# Changes to a nanobody against a Legionella response regulator

The target is a response regulator transcription factor from Legionella.

Target sequence: MKKIKLYIVDDNEAICDALFLLLNSVYKDQLELKIFNHPAHFLQQYSPEWDGCLIVDMNIPSMSGLELVQEIKSNPCKLKIFMMSGSAKESIINTQLNYGIDEFIEKPFKTDLFLEKITNLI

Starting nanobody, numbered sequentially rather than by an antibody scheme: ELQLVESGGGLVQAGGSLTVSCAASGRTISDFVMGWSRQAPGKERELVAVIFPTGPTAYADTVKGRFTISRDNAKNTLYLQMNSLKPEDTAMYYCAAFDFATGGENYWGQGTQVTVSG

Co-folded model of the target and the binder:
């Protein structure tokens, strides 16, 4: 059974916990999930060998999700990038074209669409 | 400002059932991701159930099949039905609202104590 590797970077711990429960309910024992509440902690552990999907919030106070993606994309990267944003203007056209974002979702989002988009990337 | 007030906690025998409620005021809960967390003495807080604005629910493995979260948007109220209760379910239960739309502040109630004896 193929493992589903997901990484979440979002400073909102409560939302991360809610997303964990949701993802675990769908993927169950296939799920390998790592949650990082600070982009710096993710970068400290990140290896170019990591594969799977990085779910990252655009609006993180210390380092935006976009800055994080730019950092890891400065070298070859195996991760699929799934960006969450609260603004339509920050959305699909400019971000995906300029920064190699594989999938994007605007908050608030329908959980069915969120899960569908993850399934399509993995 | 959203305010959350839990009620319905109490003492219950192992194997029993209990429903706790969370009345919300100040704002409607319809756009929030709502949840129940619990904290037993000396342990970390554990999110046990969530309900998303669009309806999907999810549960921690420790309560799956025994607990049911629901909301009534017209009454601005969140519920947790707890069945087949065990002594390890003993904890302070907190209602939580997570600002799904803006990623803004999270809101917490004061908690209601659930004690499972036997």
């Amino acid at each position: 059974m193929k493992k589903i590797k997901l990484y979440i970077v979002d400073d909102n711990e409560a939302i991360c916990d809610a997303l964990f429960l949701l993802l675990n309910s769908v993927y169950k024992d296939q799920l390998e999930l790592k949650i990082f509440n600070h982009p710096a902690h993710f970068l400290q552990q990140y290896s170019p060998e990591w594969d799977g999907c990085l779910i990252v919030d655009m609006n993180i106070p210390s380092m935006s999700g976009l800055e994080l993606v730019q950092e890891i994309k400065s070298n070859p990267c195996k991760l699929k990038i799934f960006m969450m944003s609260g603004s339509a203007k920050e959305s699909i056209i400019n971000t995906q074209l300029n920064y190699g974002i594989d999938e994007f979702i605007e908050k608030p989002f329908k959980t069915d669409l969120f899960l569908e988009k993850i399934t399509n990337l993995i | 400002e959203l305010q959350l007030v839990e009620s319905g906690g109490g003492l219950v025998q192992a194997g029993g059932s209990l429903t706790v409620s969370c009345a919300a005021s100040g704002r409607t809960i319809s756009d929030f991701v709502m949840g129940w967390s619990r904290q037993a003495p000396g342990k970390e807080r554990e999110l046990v159930a969530v309900i998303f604005p669009t309806g999907p629910t999810a549960y921690a493995d420790t309560v799956k099949g025994r607990f049911t979260i629901s909301r009534d948007n017209a009454k601005n109220t969140l519920y947790l039905q707890m069945n087949s209760l065990k002594p390890e379910d003993t904890a302070m239960y907190y209602c939580a609202a997570f600002d799904f739309a803006t990623g803004g502040e999270n809101y917490w109630g004061q908690g209601t104590q659930v004690t499972v004896s036997g």

All structures and effects on binding here are a model's predictions, plausible but not measured.

## CDR2 and the helical face

Problem 1. Is F52M+A58W+Y59F expected to increase the binder's affinity?

Solution. No, a large decrease is expected. In the parent, the best design so far, Phe52 packs against target Ala18, Leu22 and Thr111, while Ala58 meets target Leu21 and Tyr59 grazes it. The mutant cannot be placed reliably, and no single change can be blamed.

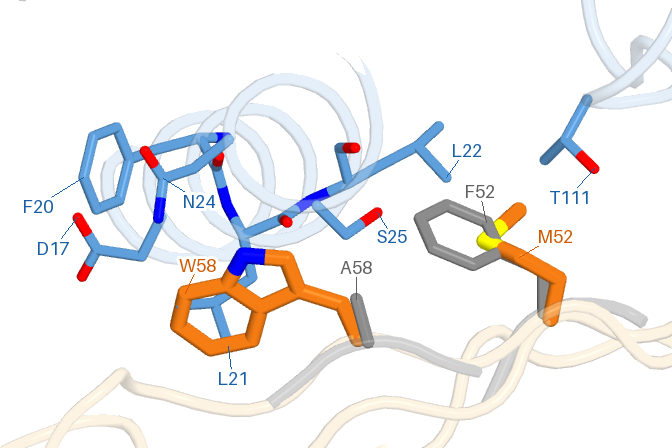
F52M+A58W, overlaid on the parent's pose, with old side chains gray, new ones orange and target residues, including Leu21, Leu22 and Thr111, blue. Each close-up shows one of several predicted models, with close polar atoms joined by dashes; some don't hold up in repeat predictions, and the text doesn't count them.

Problem 2. Judge the V50L mutant: does predicted binding drop?

Solution. Yes, it drops sharply. The parent's Val50 sits against target Ala18 and Leu21. With leucine there is no dependable model of the complex, perhaps because the larger side chain crowds this helix.

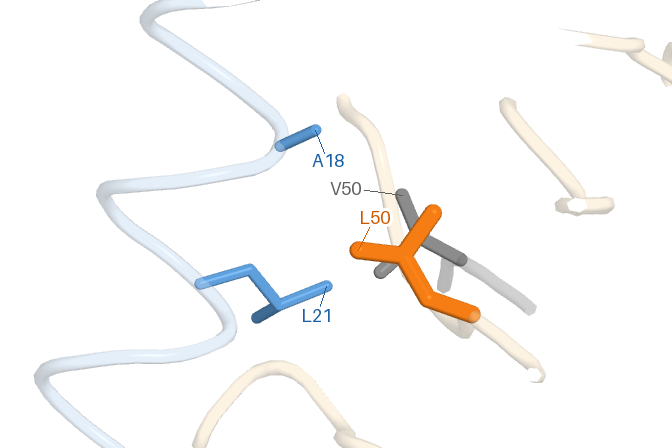
V50L beside target Ala18 and Leu21.

## CDR3 and CDR2 across the site

Problem 3. True or false: F100I+A101S+N106Q would boost predicted affinity.

Solution. False; predicted affinity falls steeply. In the parent's CDR3, Phe100 and Ala101 touch target Phe109 and Pro108 respectively, and Asn106 hydrogen-bonds to target Asn12. The mutant finds no convincing placement, so the costly change is unknown.

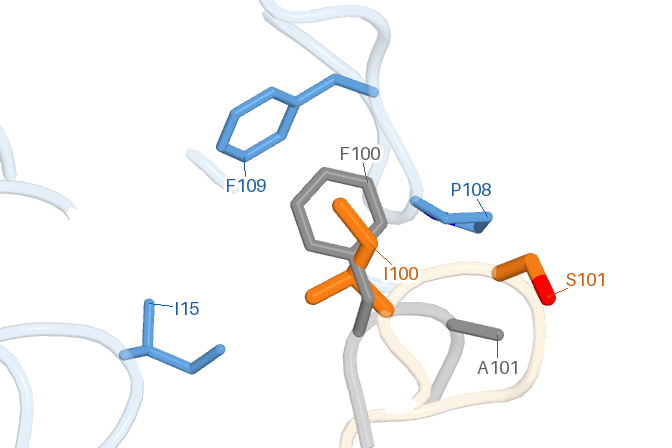
F100I+A101S near target Ile15, Pro108 and Phe109.

Problem 4. Is V50M+F52L+G103E predicted to improve on the parent?

Solution. No, it is a large step backward, with no reliable binding geometry. Binder Val50 and Phe52, which both cover target Ala18, are replaced together. Binder Gly103, which skims target Asn12 and Lys107, also gains bulk and charge. Any of these could matter.

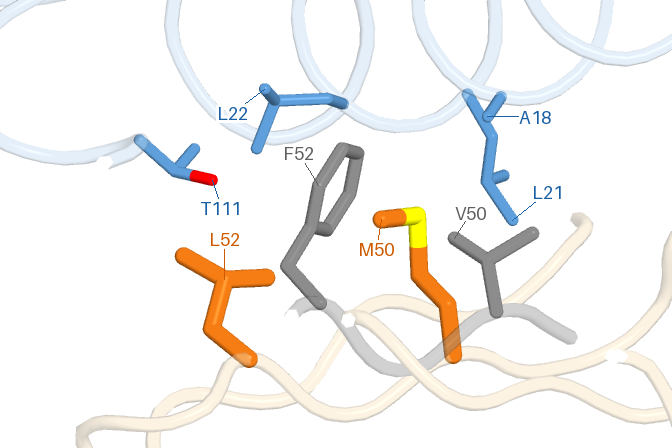
V50M+F52L near target Ala18, Leu21, Leu22 and Thr111.

## CDR3 between helix and loops

Problem 5. Does T102D give the target a stronger predicted partner?

Solution. Yes, a stronger one is predicted, and it becomes the parent. Binder Thr102 has no consistent contact, whereas Asp102 forms a salt bridge with target Lys107, hydrogen-bonds to Asn59, and rests against Asn59 and Gly86. These gains apparently outweigh the like charge of nearby target Asp57 and binder Ala101's lost contact with target Pro108.

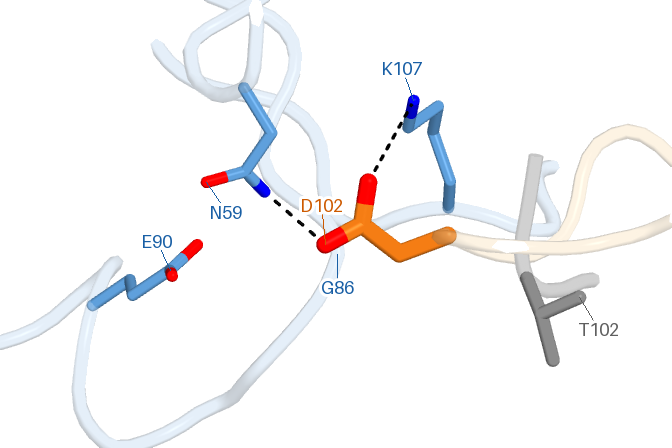
T102D near target Asn59, Gly86 and Lys107.

Problem 6. Is F100L expected to increase affinity?

Solution. No, about the same affinity is expected, and the parent stays. Binder Phe100 now touches target Ile15, Ala18, Leu19 and Phe109; leucine touches Ile15 and Pro108. Binder Pro56 also gains contact with target Thr111. The aromatic ring seems dispensable here.

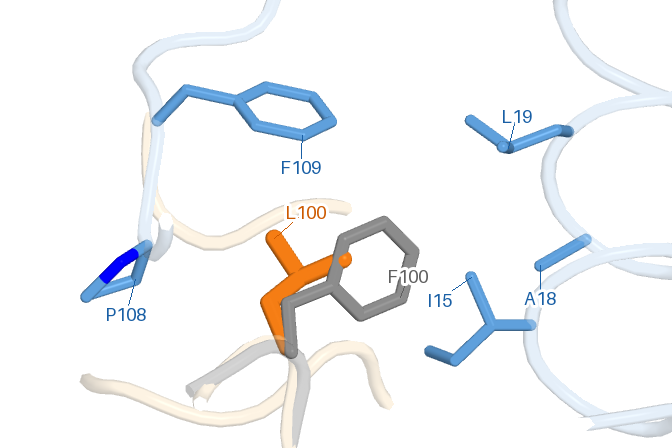
F100L among target Ile15, Ala18, Leu19, Pro108 and Phe109.

Problem 7. Judge the F98Y mutant: does modelled binding drop?

Solution. Yes, it drops. Either ring lies against target Ala14, and binder Pro56 gains contact with target Thr111, so the contacts do not explain the loss. The added hydroxyl may be costly to bury.

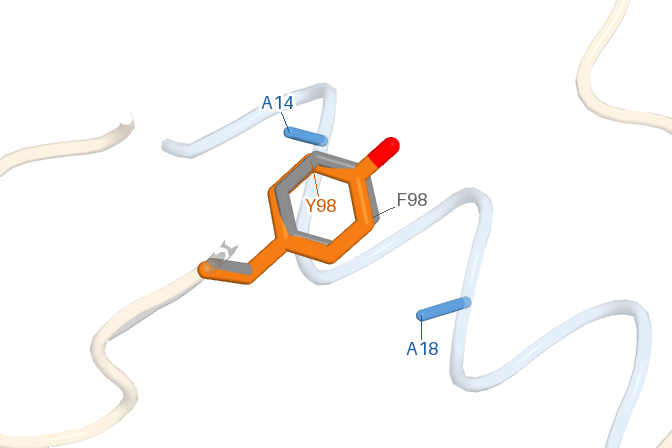
F98Y beside target Ala14 and Ala18.

## CDR1 and CDR2 near target Ala18 and Thr111

Problem 8. True or false: F52M alone would boost predicted affinity.

Solution. False; predicted affinity plunges, and the mutant has no trustworthy placement. Binder Phe52 spans two target helices, touching Ala18 and Leu22 on one and Thr111 on the other. Flexible methionine is also hydrophobic, but probably cannot replace that broad, rigid ring.

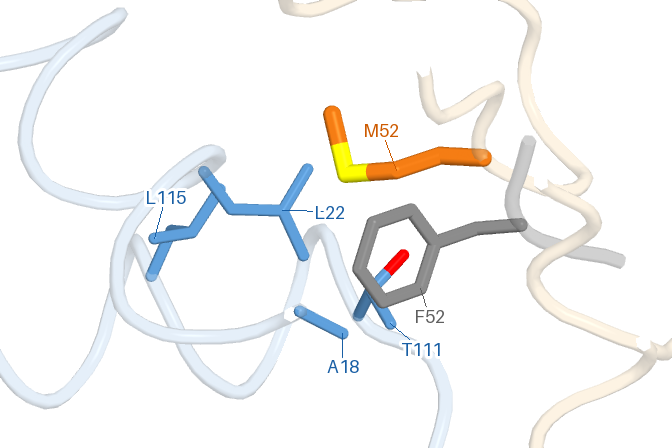
F52M among target Ala18, Leu22, Thr111 and Leu115.

Problem 9. Is V33I predicted to improve on the parent?

Solution. No, it is roughly equal and is not kept. In CDR1, Val33 brushes target Ala18, and isoleucine brushes Ile15 too. Binder Val50 and Phe100 gain contacts with target Ala18 and Lys107 respectively, without evident benefit.

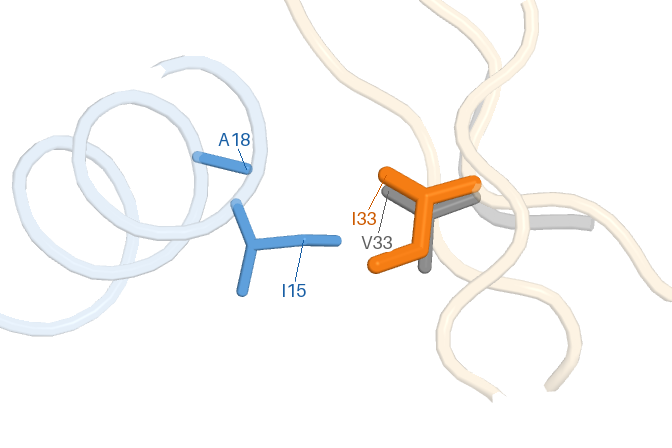
V33I beside target Ile15 and Ala18.

Problem 10. Does T54D make a stronger partner in the model?

Solution. Yes, the modelled partner is stronger, and the change is carried forward. In CDR2, Thr54 rests against target Lys110. Asp54 keeps that contact, packs against target Thr111, and hydrogen-bonds to its backbone and side chain. Thr111 begins a helix, where exposed backbone NH groups often welcome a carboxylate. That may offset the like charge of target Asp112. Binder Val50 also gains contact with target Ala18, and framework Asp61 a hydrogen bond to target Asn24.

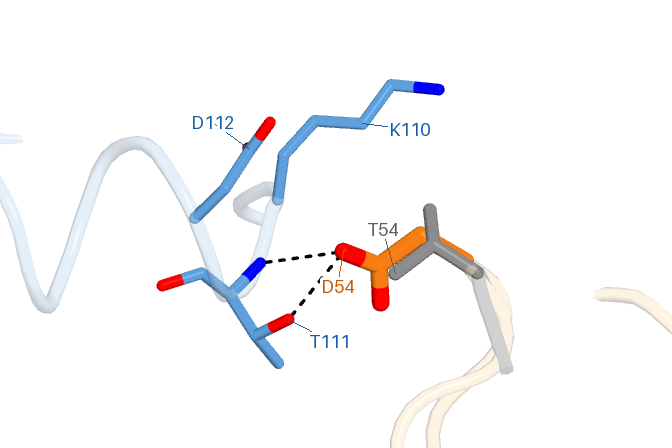
T54D beside target Lys110, Thr111 and Asp112.

## The surface around target Ile15 and Leu21

Problem 11. Is F52I+F98K+F100I expected to increase affinity?

Solution. No, a large decrease is expected, with no credible complex. The binder loses three rings: Phe52 between the helices, Phe98 on target Ala14, and Phe100 by target Ile15. Given F52M, losing Phe52 is a plausible cause, though it is not isolated here.

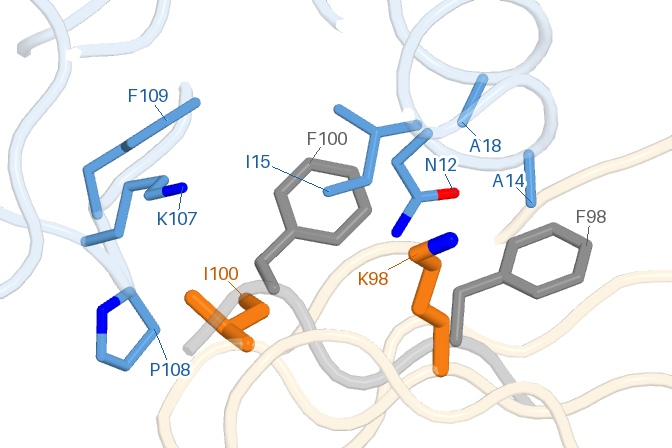
F98K+F100I, overlaid on the parent's pose, near target Ala14, Ile15, Ala18 and Phe109.

Problem 12. Judge the P53Q+P56A+F100E mutant: does predicted binding drop?

Solution. No, it climbs, and this mutant becomes the parent. In CDR2, Gln53 grazes target Pro108 where proline has no consistent contact, and Ala56 sits more firmly on target Thr111. Binder Glu100 keeps target Ile15, trades Ala18, Leu19 and Phe109 for Pro108, and hydrogen-bonds through its own backbone to target Lys107.

Binder Val33 and Phe98 also gain target Ile15, and binder Asp99's backbone bonds to target Asn12. In exchange, binder Val50, Asp54 and Asp102 lose interactions with target Ala18, Lys110 and Gly86 respectively. The interface seems to resettle, and no single change can take the credit.

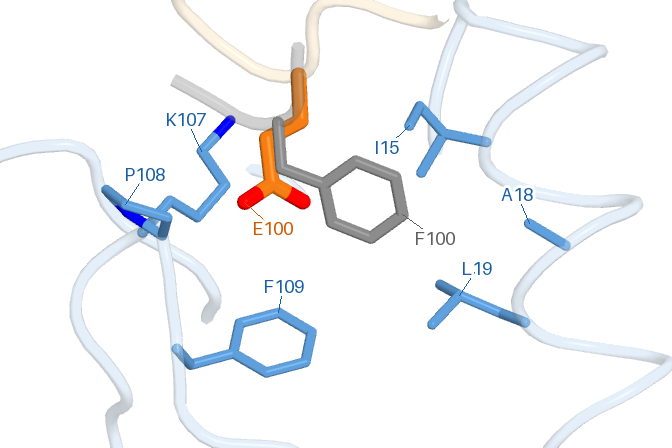
F100E near target Ile15, Lys107, Pro108 and Phe109.

Problem 13. True or false: Y59L would boost predicted affinity.

Solution. False; predicted affinity stays level, and the parent is retained. Either side chain at this CDR2 position only skims target Leu21, suggesting a peripheral role. Binder Val50 regains target Ala18 to no clear effect.

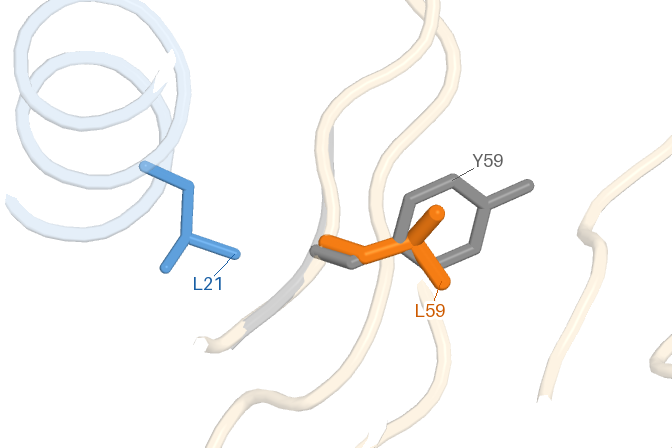
Y59L beside target Leu21.

## Polar sites at target Lys107 and Thr111

Problem 14. Is V33R+V50M+D102Q predicted to improve on the parent?

Solution. No, it is a long step backward. Binder Gln102 loses the salt bridge to target Lys107 and the hydrogen bond to Asn59, merely brushing Gly86 and Ser87. Binder Arg33 touches target Ala18 as well as Ile15, while Met50 shifts from target Leu21 to Ala18. Binder Leu47, Phe98 and Asp99 lose contacts too. Removing the carboxylate probably hurts, but crowding near Ala18 may contribute.

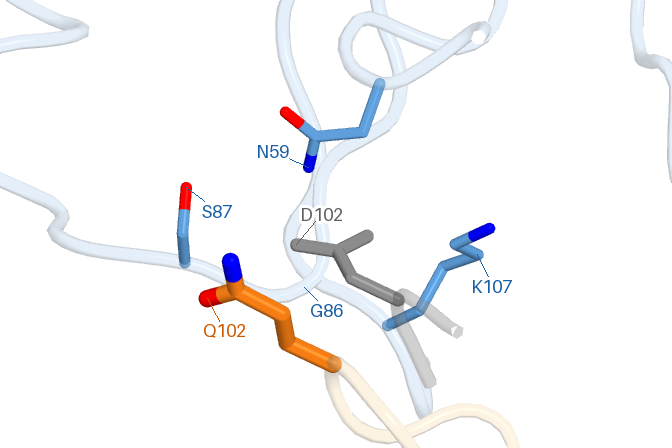
D102Q near target Asn59, Gly86, Ser87 and Lys107.

Problem 15. Does D54E+A58T+F98S give the target a stronger predicted partner?

Solution. No, a weaker one is predicted. Binder Glu54 keeps both hydrogen bonds to target Thr111, and Thr58 adds one to target Leu21's backbone while touching Leu22. However, binder Ser98 keeps target Ile15 but loses Ala14, and binder Leu47, Val50 and Glu100 each give up a contact, although Val50 gains another. Lost packing may outweigh the new bond.

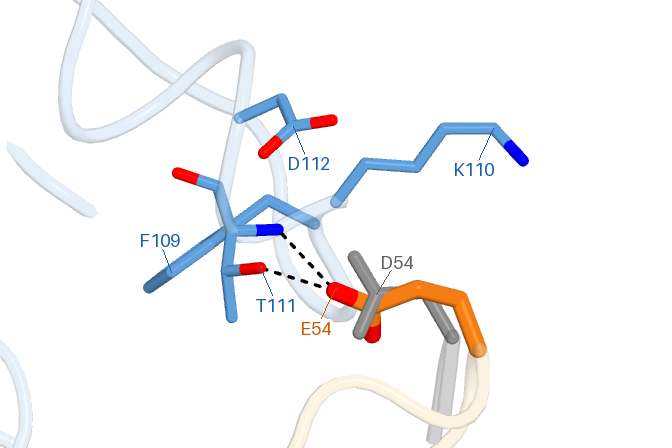
D54E near target Lys110, Thr111 and Asp112.

Problem 16. Is D54P expected to increase affinity?

Solution. No, a large decrease is expected. Proline lacks aspartate's hydrogen-bonding side chain and only grazes target Lys110 and Thr111. Binder Gln53's backbone now bonds to target Thr111, and Glu100 to the backbone of target Phe109, but binder Val33 and Glu100 leave target Ile15. Proline may also distort CDR2.

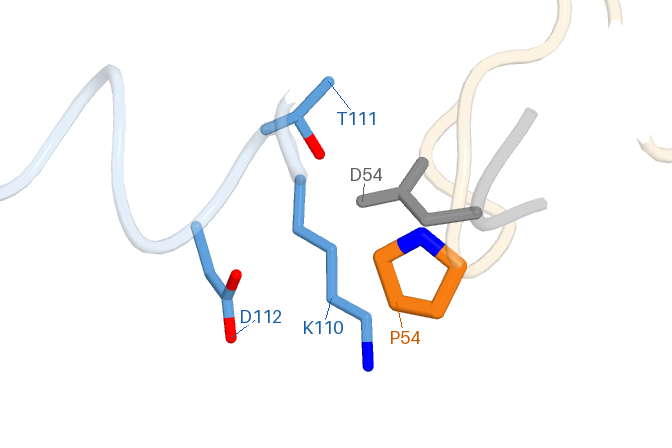
D54P beside target Lys110, Thr111 and Asp112.

## The whole interface

The best design carries P53Q+T54D+P56A+F100E+T102D. It is predicted to bind far better than the start, with a confidently modelled interface.

Final sequence: ELQLVESGGGLVQAGGSLTVSCAASGRTISDFVMGWSRQAPGKERELVAVIFQDGATAYADTVKGRFTISRDNAKNTLYLQMNSLKPEDTAMYYCAAFDEADGGENYWGQGTQVTVSG

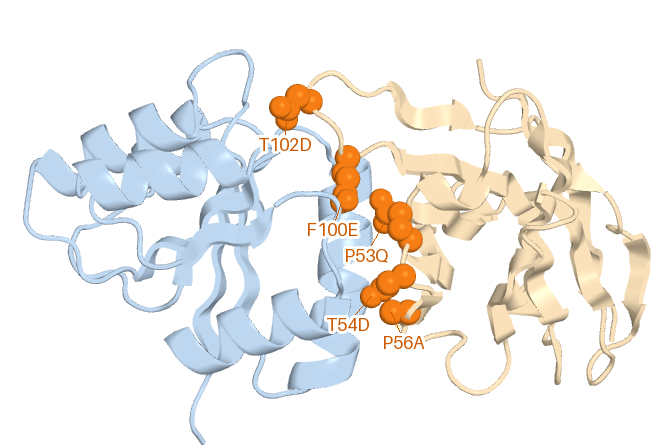
The final complex, target pale blue and binder pale orange, with side chains that differ from the start as orange spheres.

The predictions favor hydrophobic cover for the target helix bearing Ala14, Ile15, Ala18 and Leu21. The binder supplies phenylalanines at 52 and 98, compact Val50 and Ala58, and framework Leu47. Around this patch, they favor binder Asp102 for target Lys107 and Asn59, and binder Asp54 for target Thr111. Binder Asp61 and Asn106 add hydrogen bonds to target Asn24 and Asn12. Binder Gln53, Ala56 and Glu100 are supported only as a set.

On the binder, the predictions argue against replacing Phe52, enlarging Val50, adding a hydroxyl to Phe98 or putting proline at 54, and less directly against neutralizing Asp102. They tolerate isoleucine at 33 and leucine at 59 or 100, without gain.